Researcher: The target is the secretion system C-terminal sorting domain-containing protein from a Bacteroidales bacterium.

Target sequence: MQSNSVMVLVLNNTLYVNLGKIIKRGNLIIHDASGKTIFKEQIEETNYEVIKLDQPQGKYWITIDSENDLTKKTFHLK

Starting nanobody: QVQLQESGGGLVQAGGSLRLSCAASGRGAILLVMGWFRKAPGKEREFVAAIVWSTGSIYYADSVKGRFAFSRDNAKNTVYLQMNSLKPEDTAVYYCVAIMIPRDPLGRPVMNFYWGQGTQVTVSS

Predicted structure:
Amino acid sequence: MQSNSVMVLVLNNTLYVNLGKIIKRGNLIIHDASGKTIFKEQIEETNYEVIKLDQPQGKYWITIDSENDLTKKTFHLK
Amino acid sequence: QVQLQESGGGLVQAGGSLRLSCAASGRGAILLVMGWFRKAPGKEREFVAAIVWSTGSIYYADSVKGRFAFSRDNAKNTVYLQMNSLKPEDTAVYYCVAIMIPRDPLGRPVMNFYWGQGTQVTVSS
């Protein structure tokens, strides 16, 4: 699949994130339901991230912030 | 280079069973996840079941737990979905998905979601 959209698959506490394109420089940020940042990392020269989250069940937001794009997606930990 | 080949869909009466299969190919690719999503008309694509390849852990959507059984054949990079006690609401196009890091000797490694062509499952009442 070639897409400019971010895709997230959550299996248990692991996120498989396809960024939709290779991002040279950016940030990946995850917020919990209260808006608290629970994870942040820099994106450098990649189209993906695999993230293990040790967090409670619930709804979360992932934000991909790059030079020309800001994308927000929701996901659930089950 | 990566290809997914699905089979096993069809028409079945409610209460019946079908078995889907999907084989993944890809020279030198690292297979992370294989699984199934489904798409019914007017609905978003929905997770059904998946396996984490390295650990063998299997996960199901709540709507199919206890009715669908996921299995794999490691040697063939093939997964199966045994669908029992089928209901009309299970009617959908079922897509095999694989999350893989293909071999790229000239570039940076990338992770892609690969999707099959889809197979129609129709459950009549």
């Amino acid at each position: 699949m070639q897409s400019n959209s971010v895709m997230v698959l959550v299996l248990n506490n692991t996120l498989y994130v396809n960024l939709g394109k290779i991002i040279k420089r950016g940030n990946l940020i995850i917020h919990d339901a209260s808006g608290k940042t629970i994870f942040k990392e820099q994106i450098e020269e990649t189209n993906y991230e695999v993230i293990k989250l040790d967090q409670p069940q619930g709804k979360y937001w992932i934000t991909i912030d790059s030079e020309n794009d800001l994308t927000k997606k929701t996901f659930h930990l089950k | 280079q990566v290809q997914l080949q699905e089979s096993g869909g069809g028409l079945v009466q409610a209460g019946g069973s079908l078995r889907l299969s999907c084989a993944a190919s890809g020279r030198g690719a690292i297979l992370l996840v294989m699984g199934w999503f489904r798409k019914a008309p007017g609905k978003e694509r929905e997770f059904v079941a998946a396996i984490v390849w390295s650990t063998g852990s299997i996960y199901y959507a709540d709507s199919v737990k206890g009715r669908f059984a996921f299995s794999r054949d490691n040697a063939k990079n093939t997964v199966y979905l045994q669908m029992n006690s089928l209901k009309p609401e299970d009617t959908a196009v079922y897509y095999c998905v694989a999350i893989m890091i293909p071999r790229d000797p000239l570039g940076r490694p990338v992770m892609n979601f690969y999707w099959g062509q889809g197979t129609q499952v129709t459950v009549s009442s």

All structures and binding effects here come from computation, not measurement.

The first mutant combines L32I, V33A, P109E and F113L, numbered sequentially along the nanobody. These replacements would impair recognition of the target. True?

Modeller: True, recognition is predicted to be greatly impaired. In the starting design, our baseline, CDR1 residues Leu32 and Val33 rest on target Tyr16, with Val33 also reaching Leu11. In CDR3, Pro109 only grazes the target, while Phe113 covers its Met7, Leu9, Tyr16 and Asn18. The mutant has no reliable bound position. Smaller side chains may leave this largely hydrophobic patch underfilled, but no single replacement can be blamed.

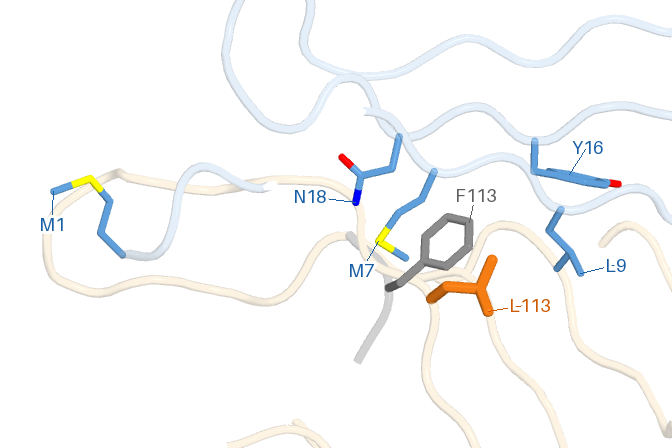
F113L is shown with the old side chain gray, the new one orange, and target residues including Met7, Leu9, Tyr16 and Asn18 blue. These views use one predicted model apiece and draw its polar contacts as dashes; the text counts only contacts that most of the models share.

Researcher: Evaluate V33I, V52F, I101V and F113Y together: better binder, worse binder, or equivalent?

Modeller: A far worse binder, by prediction. In the baseline, binder Val33 and CDR2 Val52 share target Leu11, while CDR3 Ile101 meets target Tyr48. The mutant cannot be placed with confidence. Extra bulk at positions 33, 52 and 113 might crowd the target's strands, though the effects cannot be separated.

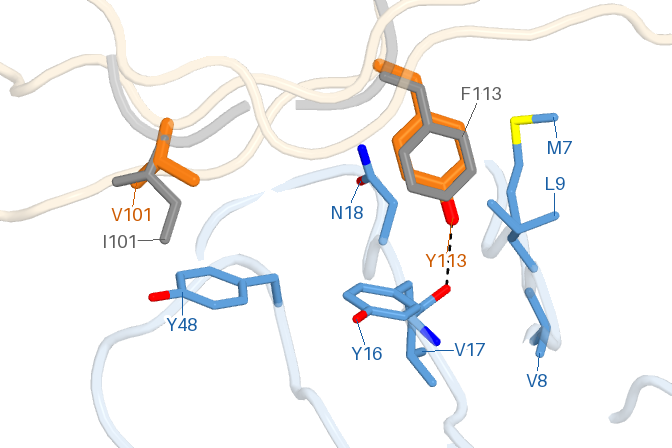
F113Y and I101V appear with target Met7, Leu9, Tyr16, Asn18 and Tyr48.

Researcher: Is R108L likely to hurt the interaction?

Modeller: No, the predicted interaction stays about the same. CDR3 Arg108 lies against target Ile22 and forms a salt bridge with target Glu45. Leucine gives up the charge pair but keeps the nonpolar contact, suggesting that the bridge is dispensable. The baseline is unchanged.

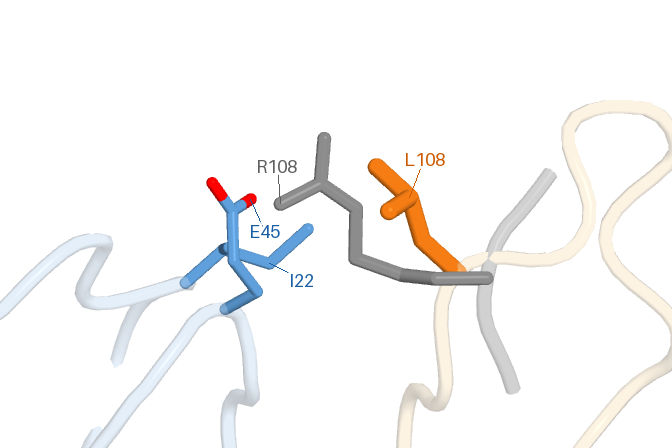
R108L is shown beside target Ile22 and Glu45.

Researcher: Would the R108E mutant bind less well than the baseline?

Modeller: Yes, it is expected to bind less well, and is dropped. No dependable pose emerges, so its contacts are unknown. Since neutral leucine is tolerated, the likely trouble is a negative charge close to target Glu45 and hydrophobic Ile22.

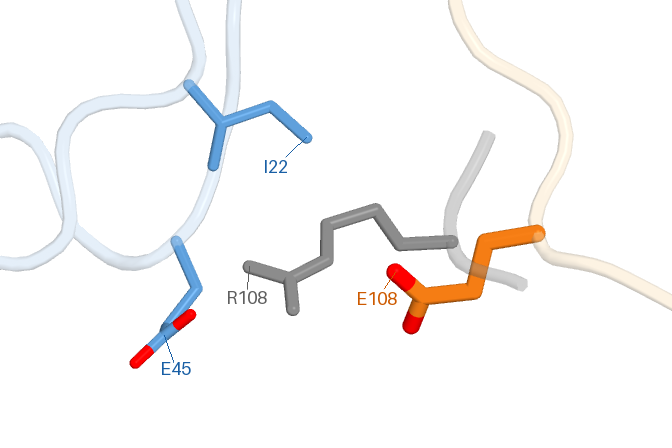
R108E is laid onto the baseline pose near target Ile22 and Glu45.

Researcher: M111H would impair recognition. True?

Modeller: Not true; modelled recognition holds steady. CDR3 Met111 sits against target Asn18 and Tyr48, with backbone hydrogen bonds to Asn18 and Asn47. Histidine retains only the Tyr48 contact, but binder Asp62 gains a salt bridge to target Lys78, which may compensate. The baseline keeps methionine.

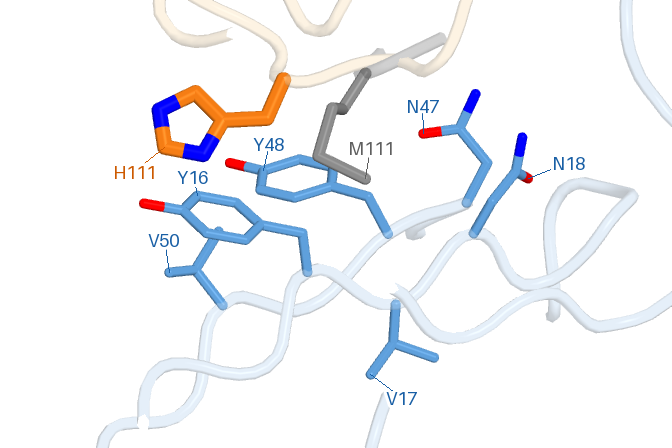
M111H appears among target Tyr16, Asn18, Asn47 and Tyr48.

Researcher: Evaluate L32M: better, worse, or equivalent?

Modeller: Equivalent in predicted binding, so Leu32 stays. Both side chains lean on target Tyr16, and a flexible hydrophobic residue of similar size apparently serves that ring about as well.

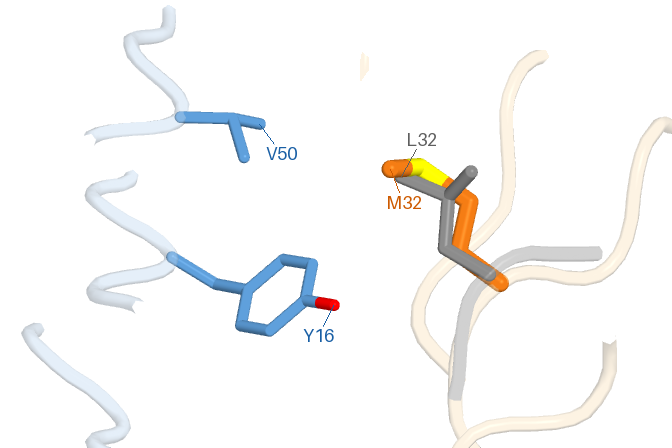
L32M is shown with target Tyr16 and Val50.

Researcher: Could you tell me whether V52S is likely to hurt the interaction?

Modeller: The computed interaction hardly changes. Binder Val52 presses on target Leu11, whereas the smaller, polar serine only brushes it. That contact therefore seems to contribute little. The baseline retains valine.

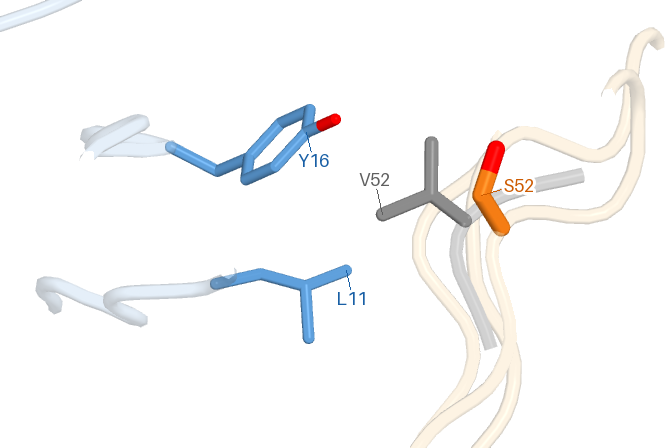
V52S is drawn beside target Leu11 and Tyr16.

Researcher: Would the I99V mutant bind less well than the baseline?

Modeller: No, about as well, according to the prediction. CDR3 Ile99 contacts target Leu9 and Tyr16, and valine, a carbon shorter, scarcely reaches them. Meanwhile binder Arg108 gains a hydrogen bond to the backbone of target Glu45, perhaps offsetting the looser fit. Ile99 stays.

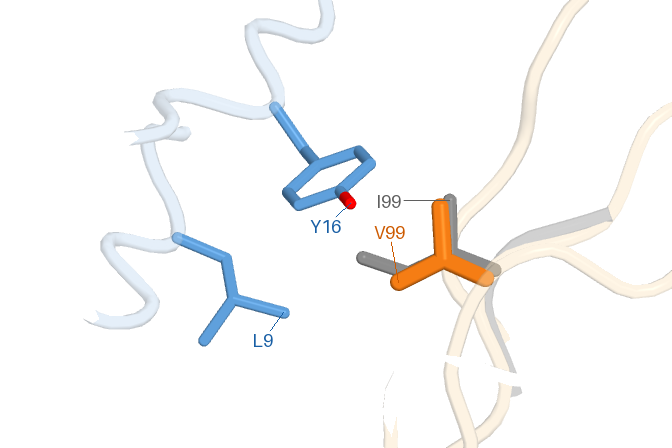
I99V is shown with target Leu9 and Tyr16.

Researcher: P102G would impair recognition. True?

Modeller: Not true; recognition is predicted to improve, and this mutant becomes the baseline. Neither residue at this CDR3 position touches the target consistently, so contacts do not explain the gain. Proline restricts the backbone and glycine frees it, which might let the loop settle more comfortably.

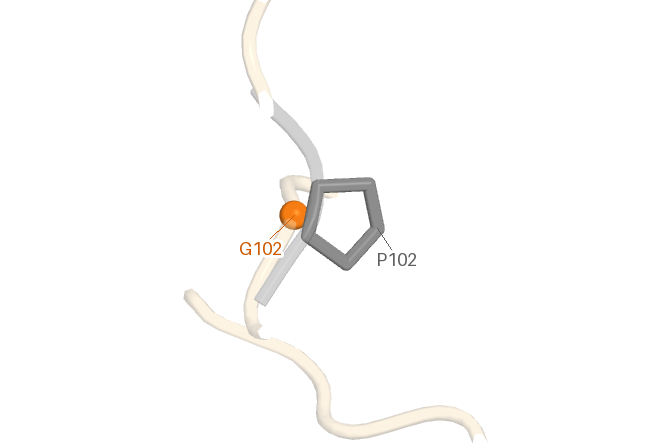
P102G is shown with no target residue near enough to draw.

Researcher: Evaluate I101Y: better binder, worse binder, or equivalent?

Modeller: A better binder in the prediction, so Tyr101 joins Gly102 in the baseline. Like isoleucine, it lies against target Tyr48, but its ring plausibly offers that aromatic neighbour a broader surface. Other shifts may matter too: binder Met111 picks up target Tyr16 as binder Leu32 loses it, and binder Asn112 gains a hydrogen bond to target Asn47.

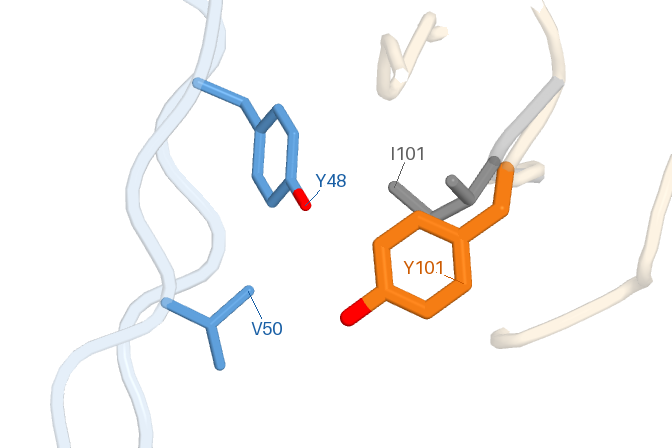
I101Y appears beside target Tyr48 and Val50.

Researcher: Is F113Q likely to hurt the interaction?

Modeller: Yes, it is predicted to hurt badly, so Phe113 stays. Its ring spans target Met7, Leu9, Tyr16 and Asn18, and with glutamine no convincing complex emerges. A flexible polar amide probably cannot replace a broad nonpolar face on these strands. Here the loss traces to position 113 alone.

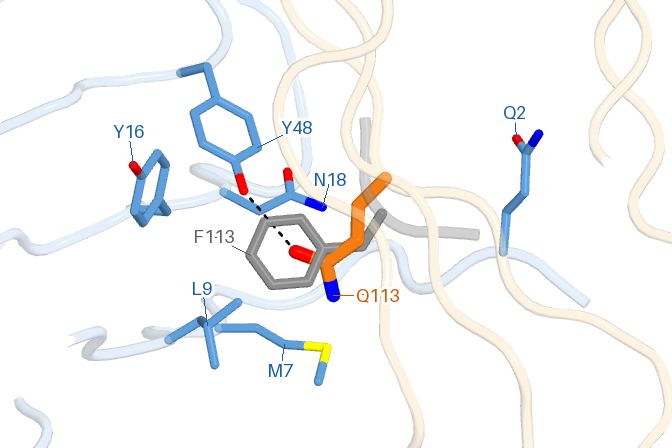
F113Q is shown among target Met7, Leu9, Tyr16 and Asn18.

Researcher: Would the Y59L mutant bind less well than the baseline?

Modeller: Yes, predicted binding is weaker, and Tyr59 is retained. This CDR2 tyrosine reaches both Leu11 on a target strand and Asn12 in the adjoining loop. Leucine meets only Leu11, suggesting that the ring's longer reach is useful.

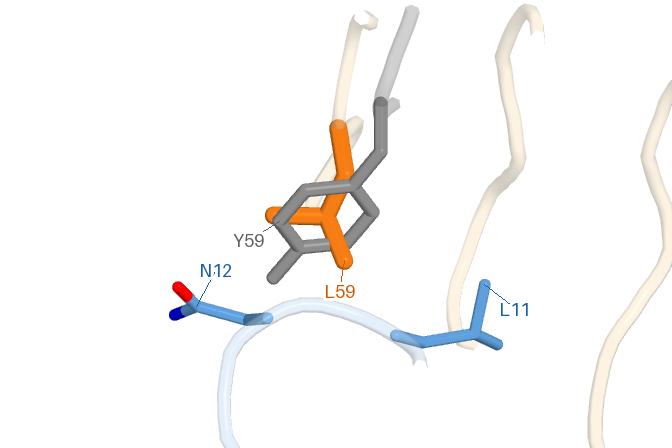
Y59L is drawn with target Leu11 and Asn12.

Researcher: L106S, R108L, P109L and V110T together would impair recognition. True?

Modeller: Not true; computed recognition improves, and all four CDR3 replacements enter the baseline. Position 106 has no lasting target contact either way, and 109 still just skims target Tyr48. Leu108 keeps target Ile22 while losing the Glu45 salt bridge, and Thr110 rests on target Asn47 as valine does. These contacts offer no clear explanation. Serine may suit solvent exposure, threonine a polar neighbour, and proline removal the loop's shape, but the credit belongs to the set.

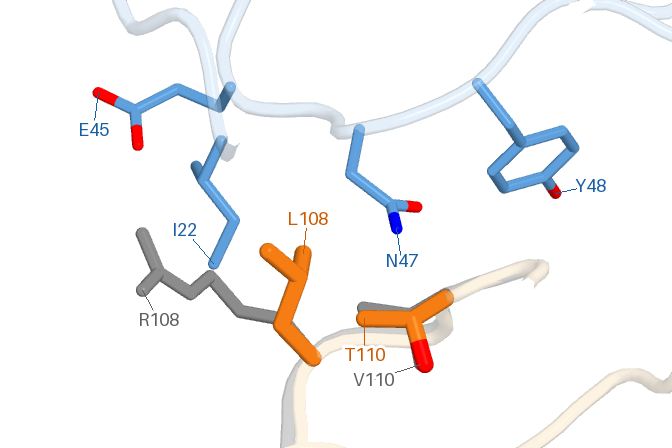
R108L and V110T appear with target Ile22, Glu45, Asn47 and Tyr48.

Researcher: Evaluate I99F: better, worse, or equivalent?

Modeller: Far worse in predicted binding, so Ile99 stays. Isoleucine sits on target Leu9 and Tyr16. Phenylalanine keeps Tyr16 but leaves Leu9 for Val17, Asn18 and Tyr48. Binder Tyr101, Thr110 and Met111 also lose their contacts with target Tyr48, Asn47 and Tyr16, respectively. The larger ring seems to win its new contacts by displacing its CDR3 neighbours.

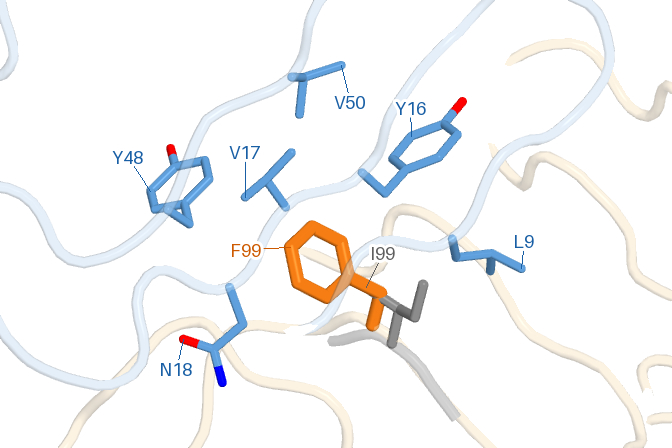
I99F is shown among target Leu9, Tyr16, Val17, Asn18 and Tyr48.

Researcher: Are V33M, I99W, D104Y and M111W together likely to hurt the interaction?

Modeller: Yes, the expected damage is large, and the baseline stands. Binder Val33, Ile99 and Met111 all converge on target Tyr16, while CDR3 Asp104 lightly touches target Ile22. The mutant has no trustworthy bound arrangement. Every replacement adds bulk, so crowding around Tyr16 is plausible and would agree with I99F, although no individual cause is isolated.

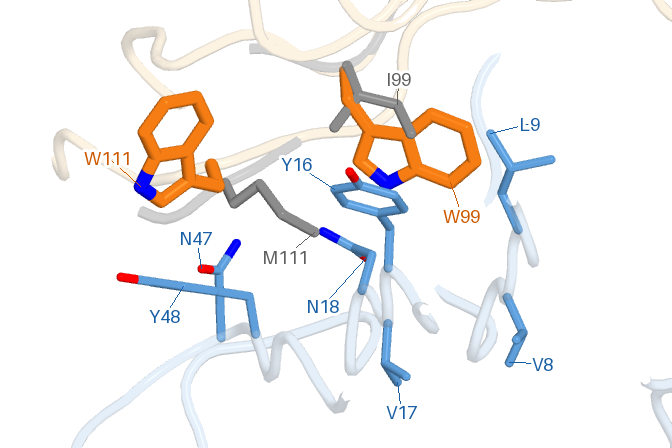
M111W and I99W are laid onto the baseline pose with target Leu9, Tyr16, Asn18, Asn47 and Tyr48.

Researcher: Would a mutant with V52A, D104S, F113Y and Y114Q bind less well than the baseline?

Modeller: Yes, much less well by prediction, so it is set aside. Ala52 loses valine's faint contacts with target Leu11 and Tyr16, position 104 still grazes target Ile22, and CDR3 position 114 makes no stable contact before or after. The conspicuous change is at 113: tyrosine keeps target Asn18 and hydrogen-bonds to the Tyr16 backbone, but gives up packing against Met7, Leu9 and Tyr16. Satisfying its hydroxyl may pull the ring off the hydrophobic patch, though the other replacements could contribute.

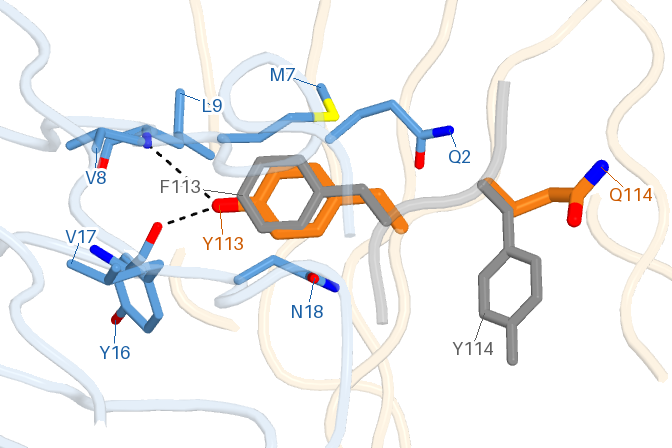
F113Y and Y114Q are drawn with target Met7, Leu9, Tyr16 and Asn18.

Researcher: V52Y, Y59F, Y101F and L109F together would impair recognition. True?

Modeller: True, modelled recognition is impaired, and none is kept. Binder Tyr52 settles against target Tyr16, which valine only brushes, while Phe59 keeps target Asn12 but loses Leu11. Phe101 still lies on target Tyr48, and Phe109 still hardly reaches it. Elsewhere, binder Phe47 loses target Leu9, binder Met111 loses target Val17, and the baseline's salt bridge from binder Asp62 to target Lys78 disappears. Such scattered losses suggest that the combination shifts how the nanobody sits.

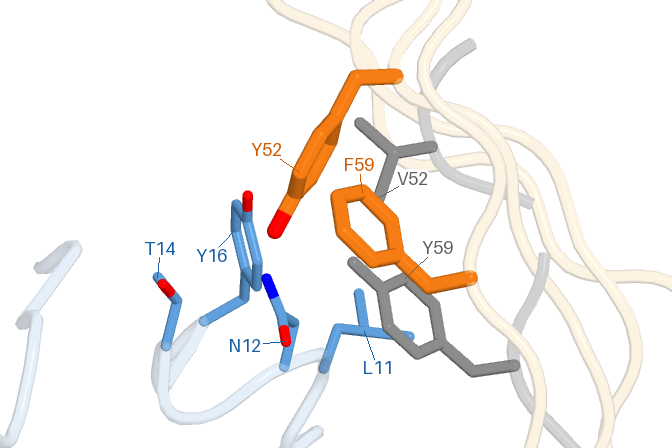
V52Y and Y59F appear beside target Leu11, Asn12, Thr14 and Tyr16.

Researcher: Evaluate I99V, L108V, T110I and Y114F together: better binder, worse binder, or equivalent?

Modeller: A far worse binder, as predicted, leaving the baseline in place. Val99 loses target Tyr16 and scarcely meets Leu9. Val108 leaves target Ile22 and only skims Glu45, while Ile110 reaches target Ile22 as well as Asn47. Phe114 gains a glancing contact with target Met1. I99V alone is neutral in the starting design, so the cause may lie in the other replacements or in the changed context, where Arg108 is no longer available to compensate.

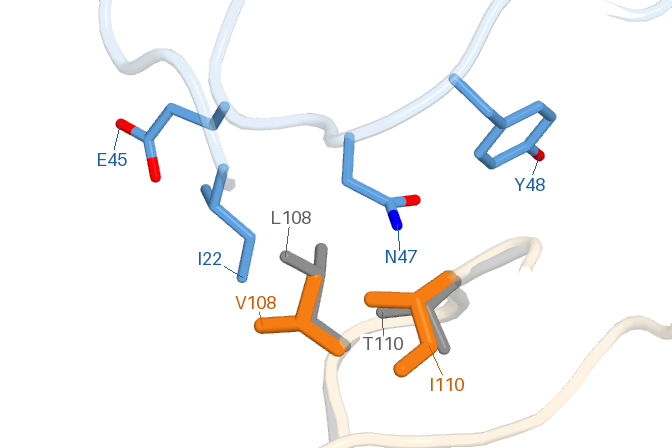
T110I and L108V are shown with target Ile22, Glu45, Asn47 and Tyr48.

Researcher: Which design is best overall?

Modeller: The one carrying I101Y, P102G, L106S, R108L, P109L and V110T, all in CDR3. It is predicted to bind far better than the starting nanobody, and its interface is modelled with confidence.

Final sequence: QVQLQESGGGLVQAGGSLRLSCAASGRGAILLVMGWFRKAPGKEREFVAAIVWSTGSIYYADSVKGRFAFSRDNAKNTVYLQMNSLKPEDTAVYYCVAIMYGRDPSGLLTMNFYWGQGTQVTVSS

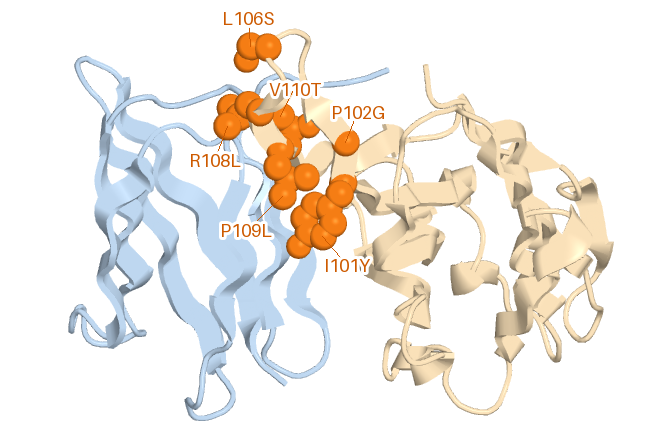
The whole final complex shows the target in pale blue and the binder in pale orange, with side chains that differ from the start as orange spheres.

Researcher: What does this target want from a binder?

Modeller: The predictions favor a closely fitted hydrophobic cover over target Met7, Leu9, Leu11 and Tyr16. That means phenylalanine at binder position 113, a compact aliphatic residue such as isoleucine at 99, and tyrosine at 59 to span target Leu11 and Asn12. Binder Val33, Ala50 and framework Phe37, Phe47 and Trp115 complete the cover, and Asp62 pairs with target Lys78, though none of these is varied alone.

Alongside that patch, the predictions favor binder Tyr101 against target Tyr48, while binder Met111 and Asn112 hydrogen-bond to target Asn18 and Asn47. They also favor glycine at CDR3 position 102, and Ser106, Leu108, Leu109 and Thr110 as a group, so residues with little target contact deserve attention too. Binder positions 32, 52 and 111 show some latitude, tolerating methionine, serine and histidine, respectively, in the starting design.

The predictions disfavor glutamine at 113, and probably tyrosine too, a bulky ring at 99, shortening 59 to leucine, and a negative charge at 108 near target Glu45. Enlarging several side chains around target Tyr16 at once is also best avoided, since new contacts there can come at the expense of existing ones.